Student: The target is nuclear transport factor 2 from Spirurina: MSKLAVEDETACTAAKKFTDLFYDAVDRKRNKMNFLYTDGAMLVWNGNALRGVEIIAKFYDSLPNSTHTLESLDCQYIDSSDQARPLVVLAVGKVVLGQMTHAFTQTLVLTLEDEKYKILSDRFRFVD

The starting design is a 63-residue minibinder: EIKRLRFRLYIYENEDGNTYTFVLTYRDKDGEEETITYTSDDADRDLVISDMLQKYVLIRLRR

Folding the sequences together gives this model.
Amino acid sequence: MSKLAVEDETACTAAKKFTDLFYDAVDRKRNKMNFLYTDGAMLVWNGNALRGVEIIAKFYDSLPNSTHTLESLDCQYIDSSDQARPLVVLAVGKVVLGQMTHAFTQTLVLTLEDEKYKILSDRFRFVD
Amino acid sequence: EIKRLRFRLYIYENEDGNTYTFVLTYRDKDGEEETITYTSDDADRDLVISDMLQKYVLIRLRR
């Protein structure tokens, strides 16, 4: 098994674990969303830029009830000479948001803080 | 089961020490390697990455 293949399997395991936690939190545990973001994280939600974990948390408190279903996932570690290796995650799926269903994409840049992944950058968008 | 989208992202620091080149590669349906290239200064590297991946997924969702 090549080194790239081993790294891909490790990255996908971490990404799947994180996205399971993330979508469970946004759908059922909105008060836990702040723990998933770095203090200075950026969320761009359908083009609306929200900087900082406090603003992001308030945004999620105001969002209608949601149910996310993940359909596609991919990821990669990014090489870095002087810092923890970020993990990038690409997710595609469907969301029921309030009474409406949308196809969505979500791109995440994750960093490892104290052995936990947290979001540095999050772009979420409807694609239908 | 969850479908993999398969891409590779490379980041190179340019010789000026102030800008980065971001290269995303993937294989299209015909097996041809495709490339998306972006150059940006050092501000918000993570924002550039997330933007490129979003553009990539939009390309992959078209038929």

Where do they meet?

Tutor: Mostly on the target's β-sheet. The binder's extended N-terminal segment runs along target residues L70 to I78, making backbone hydrogen bonds. Its helix lies across the sheet, covering the target's nonpolar V88, L90 and V109 and reaching the positively charged R123 and R125. These structures, like the effect of every swap, are inferred from computer predictions rather than measured.

Student: Start with V57T in the binder's helix, where valine rests on target L90 and T105. What is the predicted consequence for binding?

Tutor: None. Threonine only grazes target L90, V92 and T105, while binder L53 picks up target L90. Its similarity in size to valine may make it tolerable. The starting sequence remains our working design.

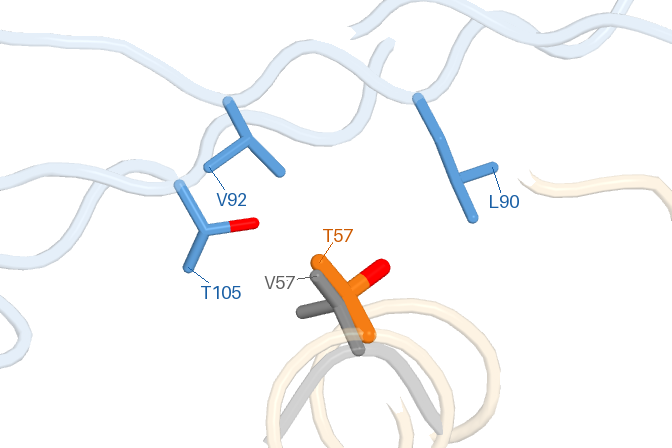
V57T beside target L90, V92 and T105, with the old side chain gray, the new one orange and target residues blue. Dashes in these pictures mark polar contacts in a single prediction; the discussion ignores those that don't recur across predictions.

Student: Another design combines F7Y, R45Q, S50R and L61F. F7 lies against target D74 to Q76, V88 and L90, and R45 brushes target P86. S50 hydrogen-bonds to target T107, S121 and R123, and L61 covers target V92 and V127. Should this set be avoided?

Tutor: Yes, predicted binding drops, so it is left behind. No reliable placement emerges. Arginine at 50 might crowd or repel target R123, but no single swap can be blamed.

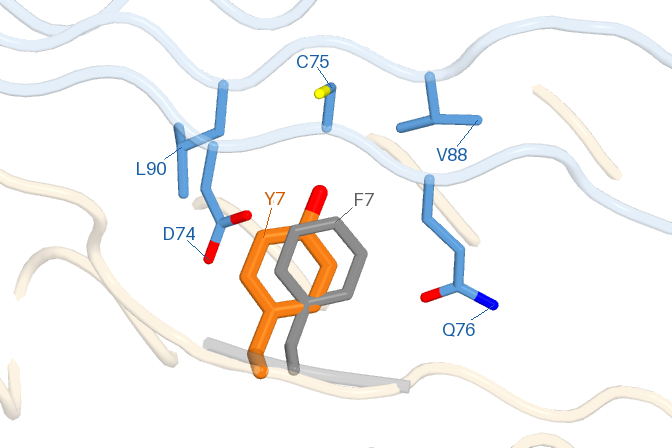
F7Y with target D74, C75, Q76, V88 and L90.

Student: Binder L58, late in the helix, leans on target V127. Is binding impaired by L58W?

Tutor: No, it's predicted to be preserved. Tryptophan only skims V127. Binder Q54 gains a hydrogen bond to target T105, while binder D46 and L47 lose contacts, so the changes may cancel. The working design keeps leucine.

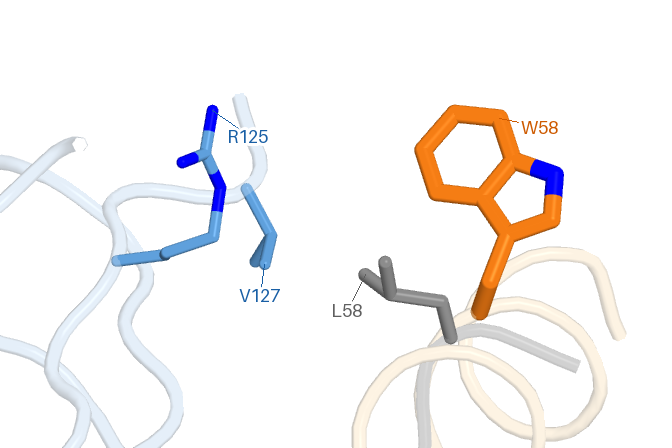
L58W near target R125 and V127.

Student: F7W enlarges the loop ring that sits against target D74 to Q76, V88 and L90. How does it stack up against the working design?

Tutor: Roughly level in predicted binding, so F7 stays. Tryptophan still covers target Q76, V88 and L90, and makes a backbone hydrogen bond to Q76. There seems to be room for a larger aromatic ring, without any reward.

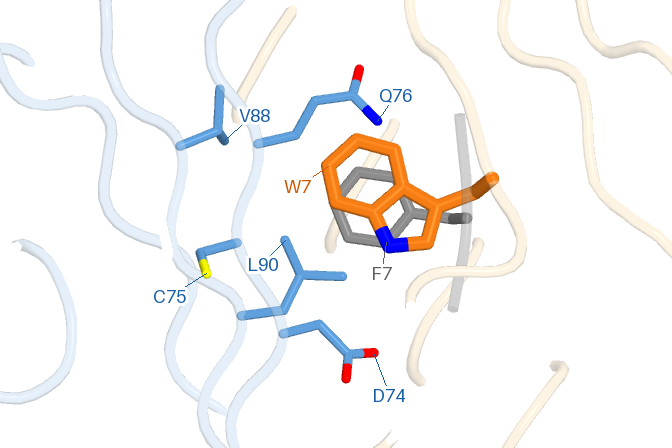
F7W among target D74, C75, Q76, V88 and L90.

Student: In mid-helix, L53 presses on target V88 and T107. What is the verdict on L53E: tighter, looser or the same?

Tutor: Looser, by prediction, and L53 is retained. The binder's position becomes too uncertain to read contacts from. A likely reason is the cost of stripping water from a charged group to set it against a largely nonpolar patch.

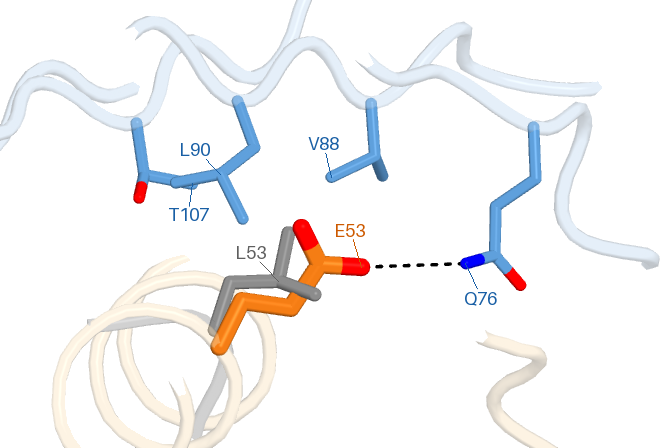
L53E with target Q76, V88, L90 and T107.

Student: R8, on the binder's first strand, forms a salt bridge with target D8 and touches target Q76. Is R8D better, worse or the same for binding?

Tutor: The same, as modelled. The aspartate loses the bridge and hardly reaches Q76, but binder R4 now pairs with target D8, which may compensate. The working design is unchanged.

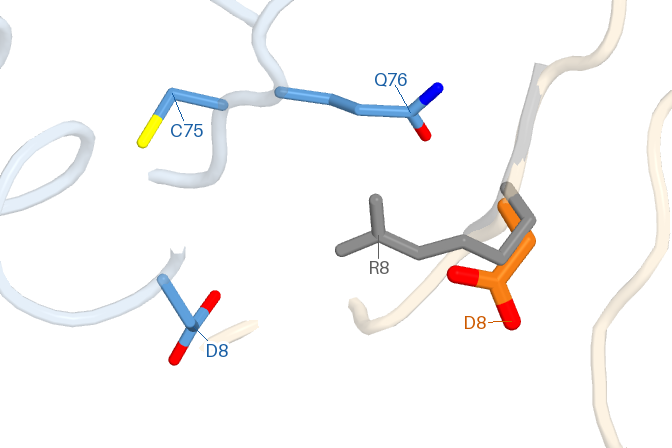
Binder swap R8D near target D8, C75 and Q76.

Student: Early in the helix, L47 touches target M42. Can you sum up the predicted effect of L47E?

Tutor: Improvement. Glutamate keeps the M42 contact and adds a hydrogen bond to target S121 and a salt bridge to target R123. Unlike at position 53, the acid has polar partners here, which probably explains the gain. L47E enters the working design.

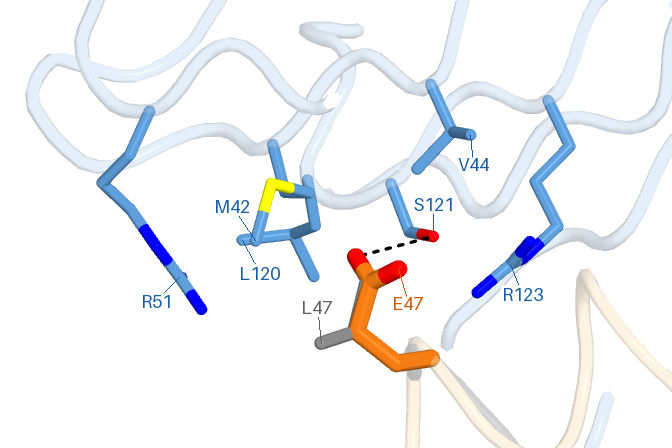
L47E with target M42, S121 and R123.

Student: In that design, binder loop residue D44 forms a salt bridge with target R51. Is D44T one to avoid?

Tutor: Yes, computed binding falls, so D44 stays. Threonine finds no lasting contact, and binder E47 pairs with target R51, abandoning target S121 and R123. Having both acids may let the binder serve both arginines.

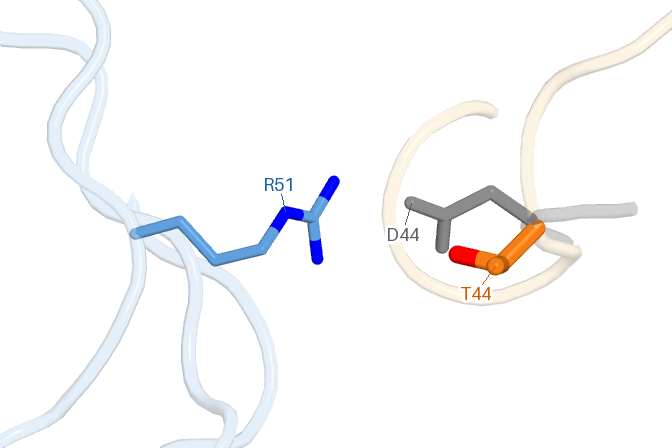
D44T beside target R51.

Student: Now take F7Q, L9Q, I49W and L53V together. F7 and L53 share target V88 among their contacts, L9 meets target Q76 and I78, and I49 touches target V109. Is binding impaired?

Tutor: Yes, severely in the prediction, and the set is dropped. No dependable arrangement of the complex appears. Changing so much nonpolar packing at once plausibly undermines the interface, though the individual effects can't be separated.

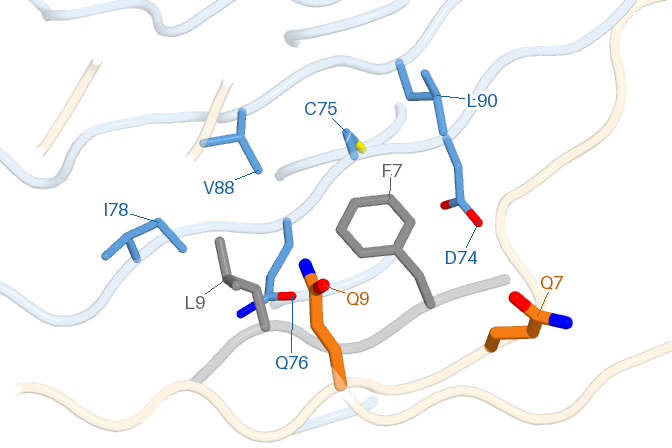
F7Q and L9Q laid onto the earlier design's pose, with target Q76, I78, V88 and L90.

Student: What about L5R, L9W, D51Q and Y56I? L5 and Y56 both touch target L90, L9 rests on target I78, and D51 forms a salt bridge with target R123. Where does this stand against the working design?

Tutor: Behind it in predicted binding, so none is kept. R5 and W9 preserve their backbone hydrogen bonds, and W9 reaches target V88. However, neither R5 nor I56 covers target L90, and Q51 loses the salt bridge. Together, those losses may outweigh the added packing.

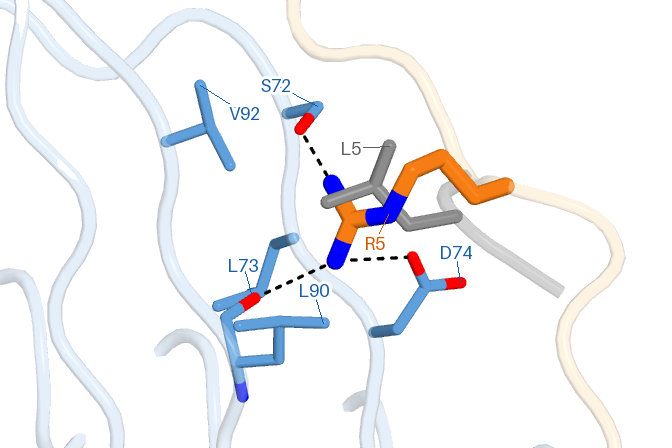
L5R with target S72, D74 and L90.

Student: I49W on its own replaces the helix isoleucine that touches target V109. Tighter, looser or the same?

Tutor: Predicted to be looser, so I49 remains. Tryptophan makes no consistent target contact, and binder D44 and S50 lose bonds to target R51 and R123, respectively. The ring may be too bulky to fit, unsettling its neighbors.

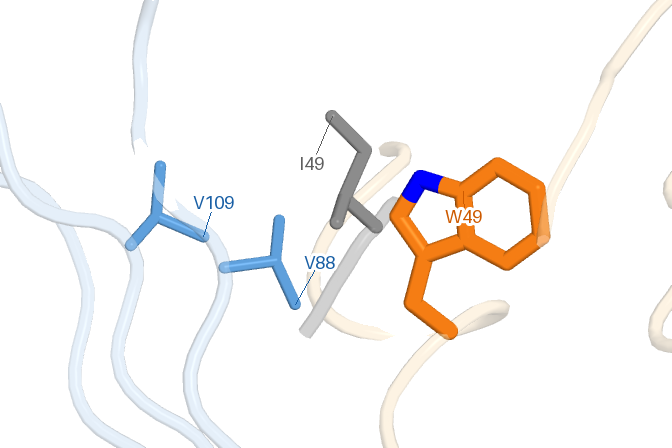
I49W near target V88 and V109.

Student: Near the binder's N-terminus, I2 lies along target L70, E71, S72 and L73. Is I2L better, worse or the same?

Tutor: Better, according to the prediction, and it joins the working design. Leucine trades target S72 for K16, on a target helix, while binder K3 gains a backbone hydrogen bond to S72. Moving the side chain's branch outward may let this segment settle more neatly.

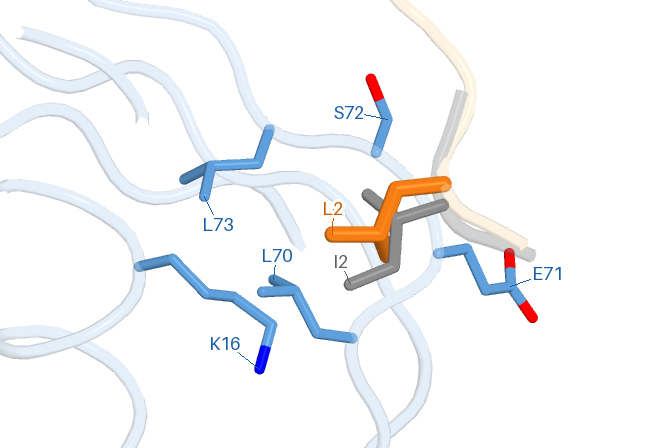
I2L among target K16, L70, E71, S72 and L73.

Student: Binder R8 pairs with target D8 in this design and touches target Q76. A verdict on the expected effect of R8M on binding?

Tutor: None. Methionine just brushes Q76, and binder R4 again takes over target D8. As with R8D, the bridge from position 8 looks replaceable. We keep R8.

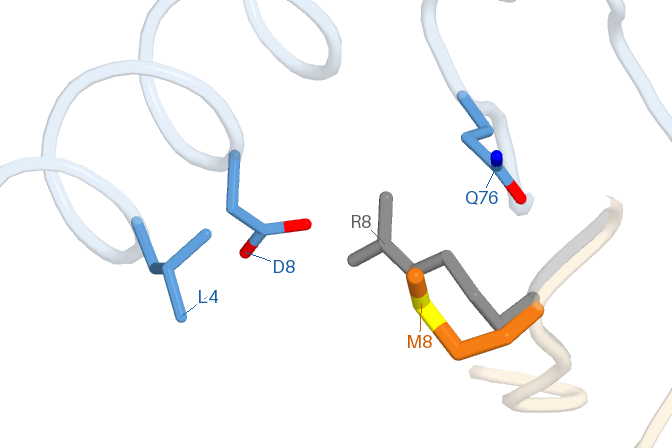
R8M with target L4, D8 and Q76.

Student: Consider K3R, F7E, E47H and Q54D. K3 makes backbone bonds to target E71 through L73, and F7 covers target V88 and L90. E47 engages target M42, S121 and R123, and Q54 touches target R125. Should this combination be avoided?

Tutor: Yes, predicted binding drops sharply, and the working design stands. The binder can't be placed with confidence. Putting a charge on the nonpolar patch and removing the acid at 47 are both suspects, but neither is isolated.

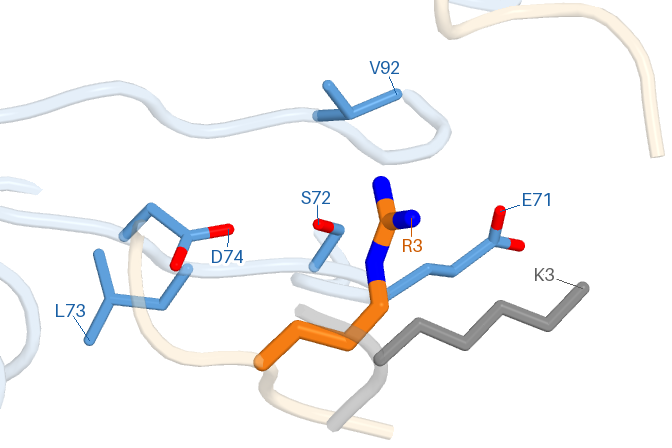
K3R laid onto the earlier design's pose, with target E71, S72 and L73.

Student: Binder V57 still sits on target L90 and T105. Does V57A impair binding?

Tutor: Not at all; it's predicted to be enhanced, and A57 is carried forward. Alanine touches the same residues, while binder R4 loses its bonds to target L73 and D74, so the contacts don't explain the gain. Since the valine-sized threonine is neutral, a smaller side chain may simply sit more comfortably.

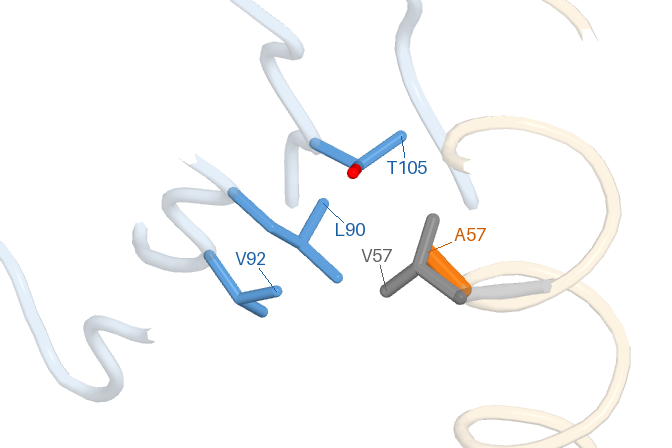
V57A beside target L90, V92 and T105.

Student: Then there are R6P, D46N, S50V and D51A. R6 makes a backbone hydrogen bond to target D74, and D46 contacts target V109, L120 and S121. S50 hydrogen-bonds to target S121 and R123, and D51 pairs with that arginine. How does this compare with the working design?

Tutor: Ahead of it in predicted binding, so all four are adopted. V50 nestles against target T107, L108, S121 and R123, with a backbone hydrogen bond to T107. P6 only grazes target D74, N46 keeps target V109, and A51 still touches target R123, though the salt bridges from binder positions 47 and 51 are gone. Broader packing by valine may outweigh the lost polar bonds, but the credit belongs to the group.

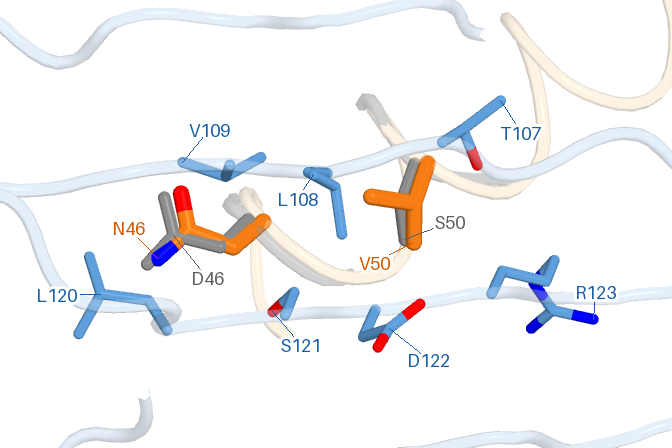
S50V and D46N with target T107, L108, V109, S121 and R123.

Student: Which design is best overall?

Tutor: That one, carrying I2L, R6P, D46N, L47E, S50V, D51A and V57A. It is predicted to bind far better than the start, with a confidently modelled interface. Its sequence is: ELKRLPFRLYIYENEDGNTYTFVLTYRDKDGEEETITYTSDDADRNEVIVAMLQKYALIRLRR

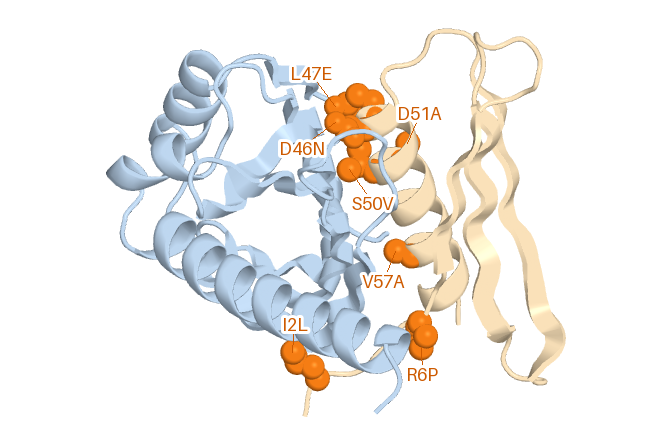
The final complex, with the target pale blue, the binder pale orange and side chains that differ from the start as orange spheres.

Student: So what does this target want from a binder?

Tutor: The predictions favor an extended segment whose backbone, at binder positions 3, 5 and 9, bonds along target E71 to Q76. They prefer leucine to isoleucine at 2, accept phenylalanine or tryptophan at 7, and are flexible about 8.

On the binder's helix, they favor a largely nonpolar face, with I49, L53, Y56 and L61 over target V88, L90, V92 and V109, and a small alanine at 57. Valine suits 50, at least alongside P6, N46 and A51. Acids help at 44 and 47, near target R51, S121 and R123, although not every salt bridge survives in the best design.

They argue against glutamate at 53, tryptophan at 49 and threonine in place of the acid at 44. Less certainly, because those swaps come in groups, they also discourage arginine at 50 and trading the nonpolar side chains at 5, 7 and 9 for strongly polar ones.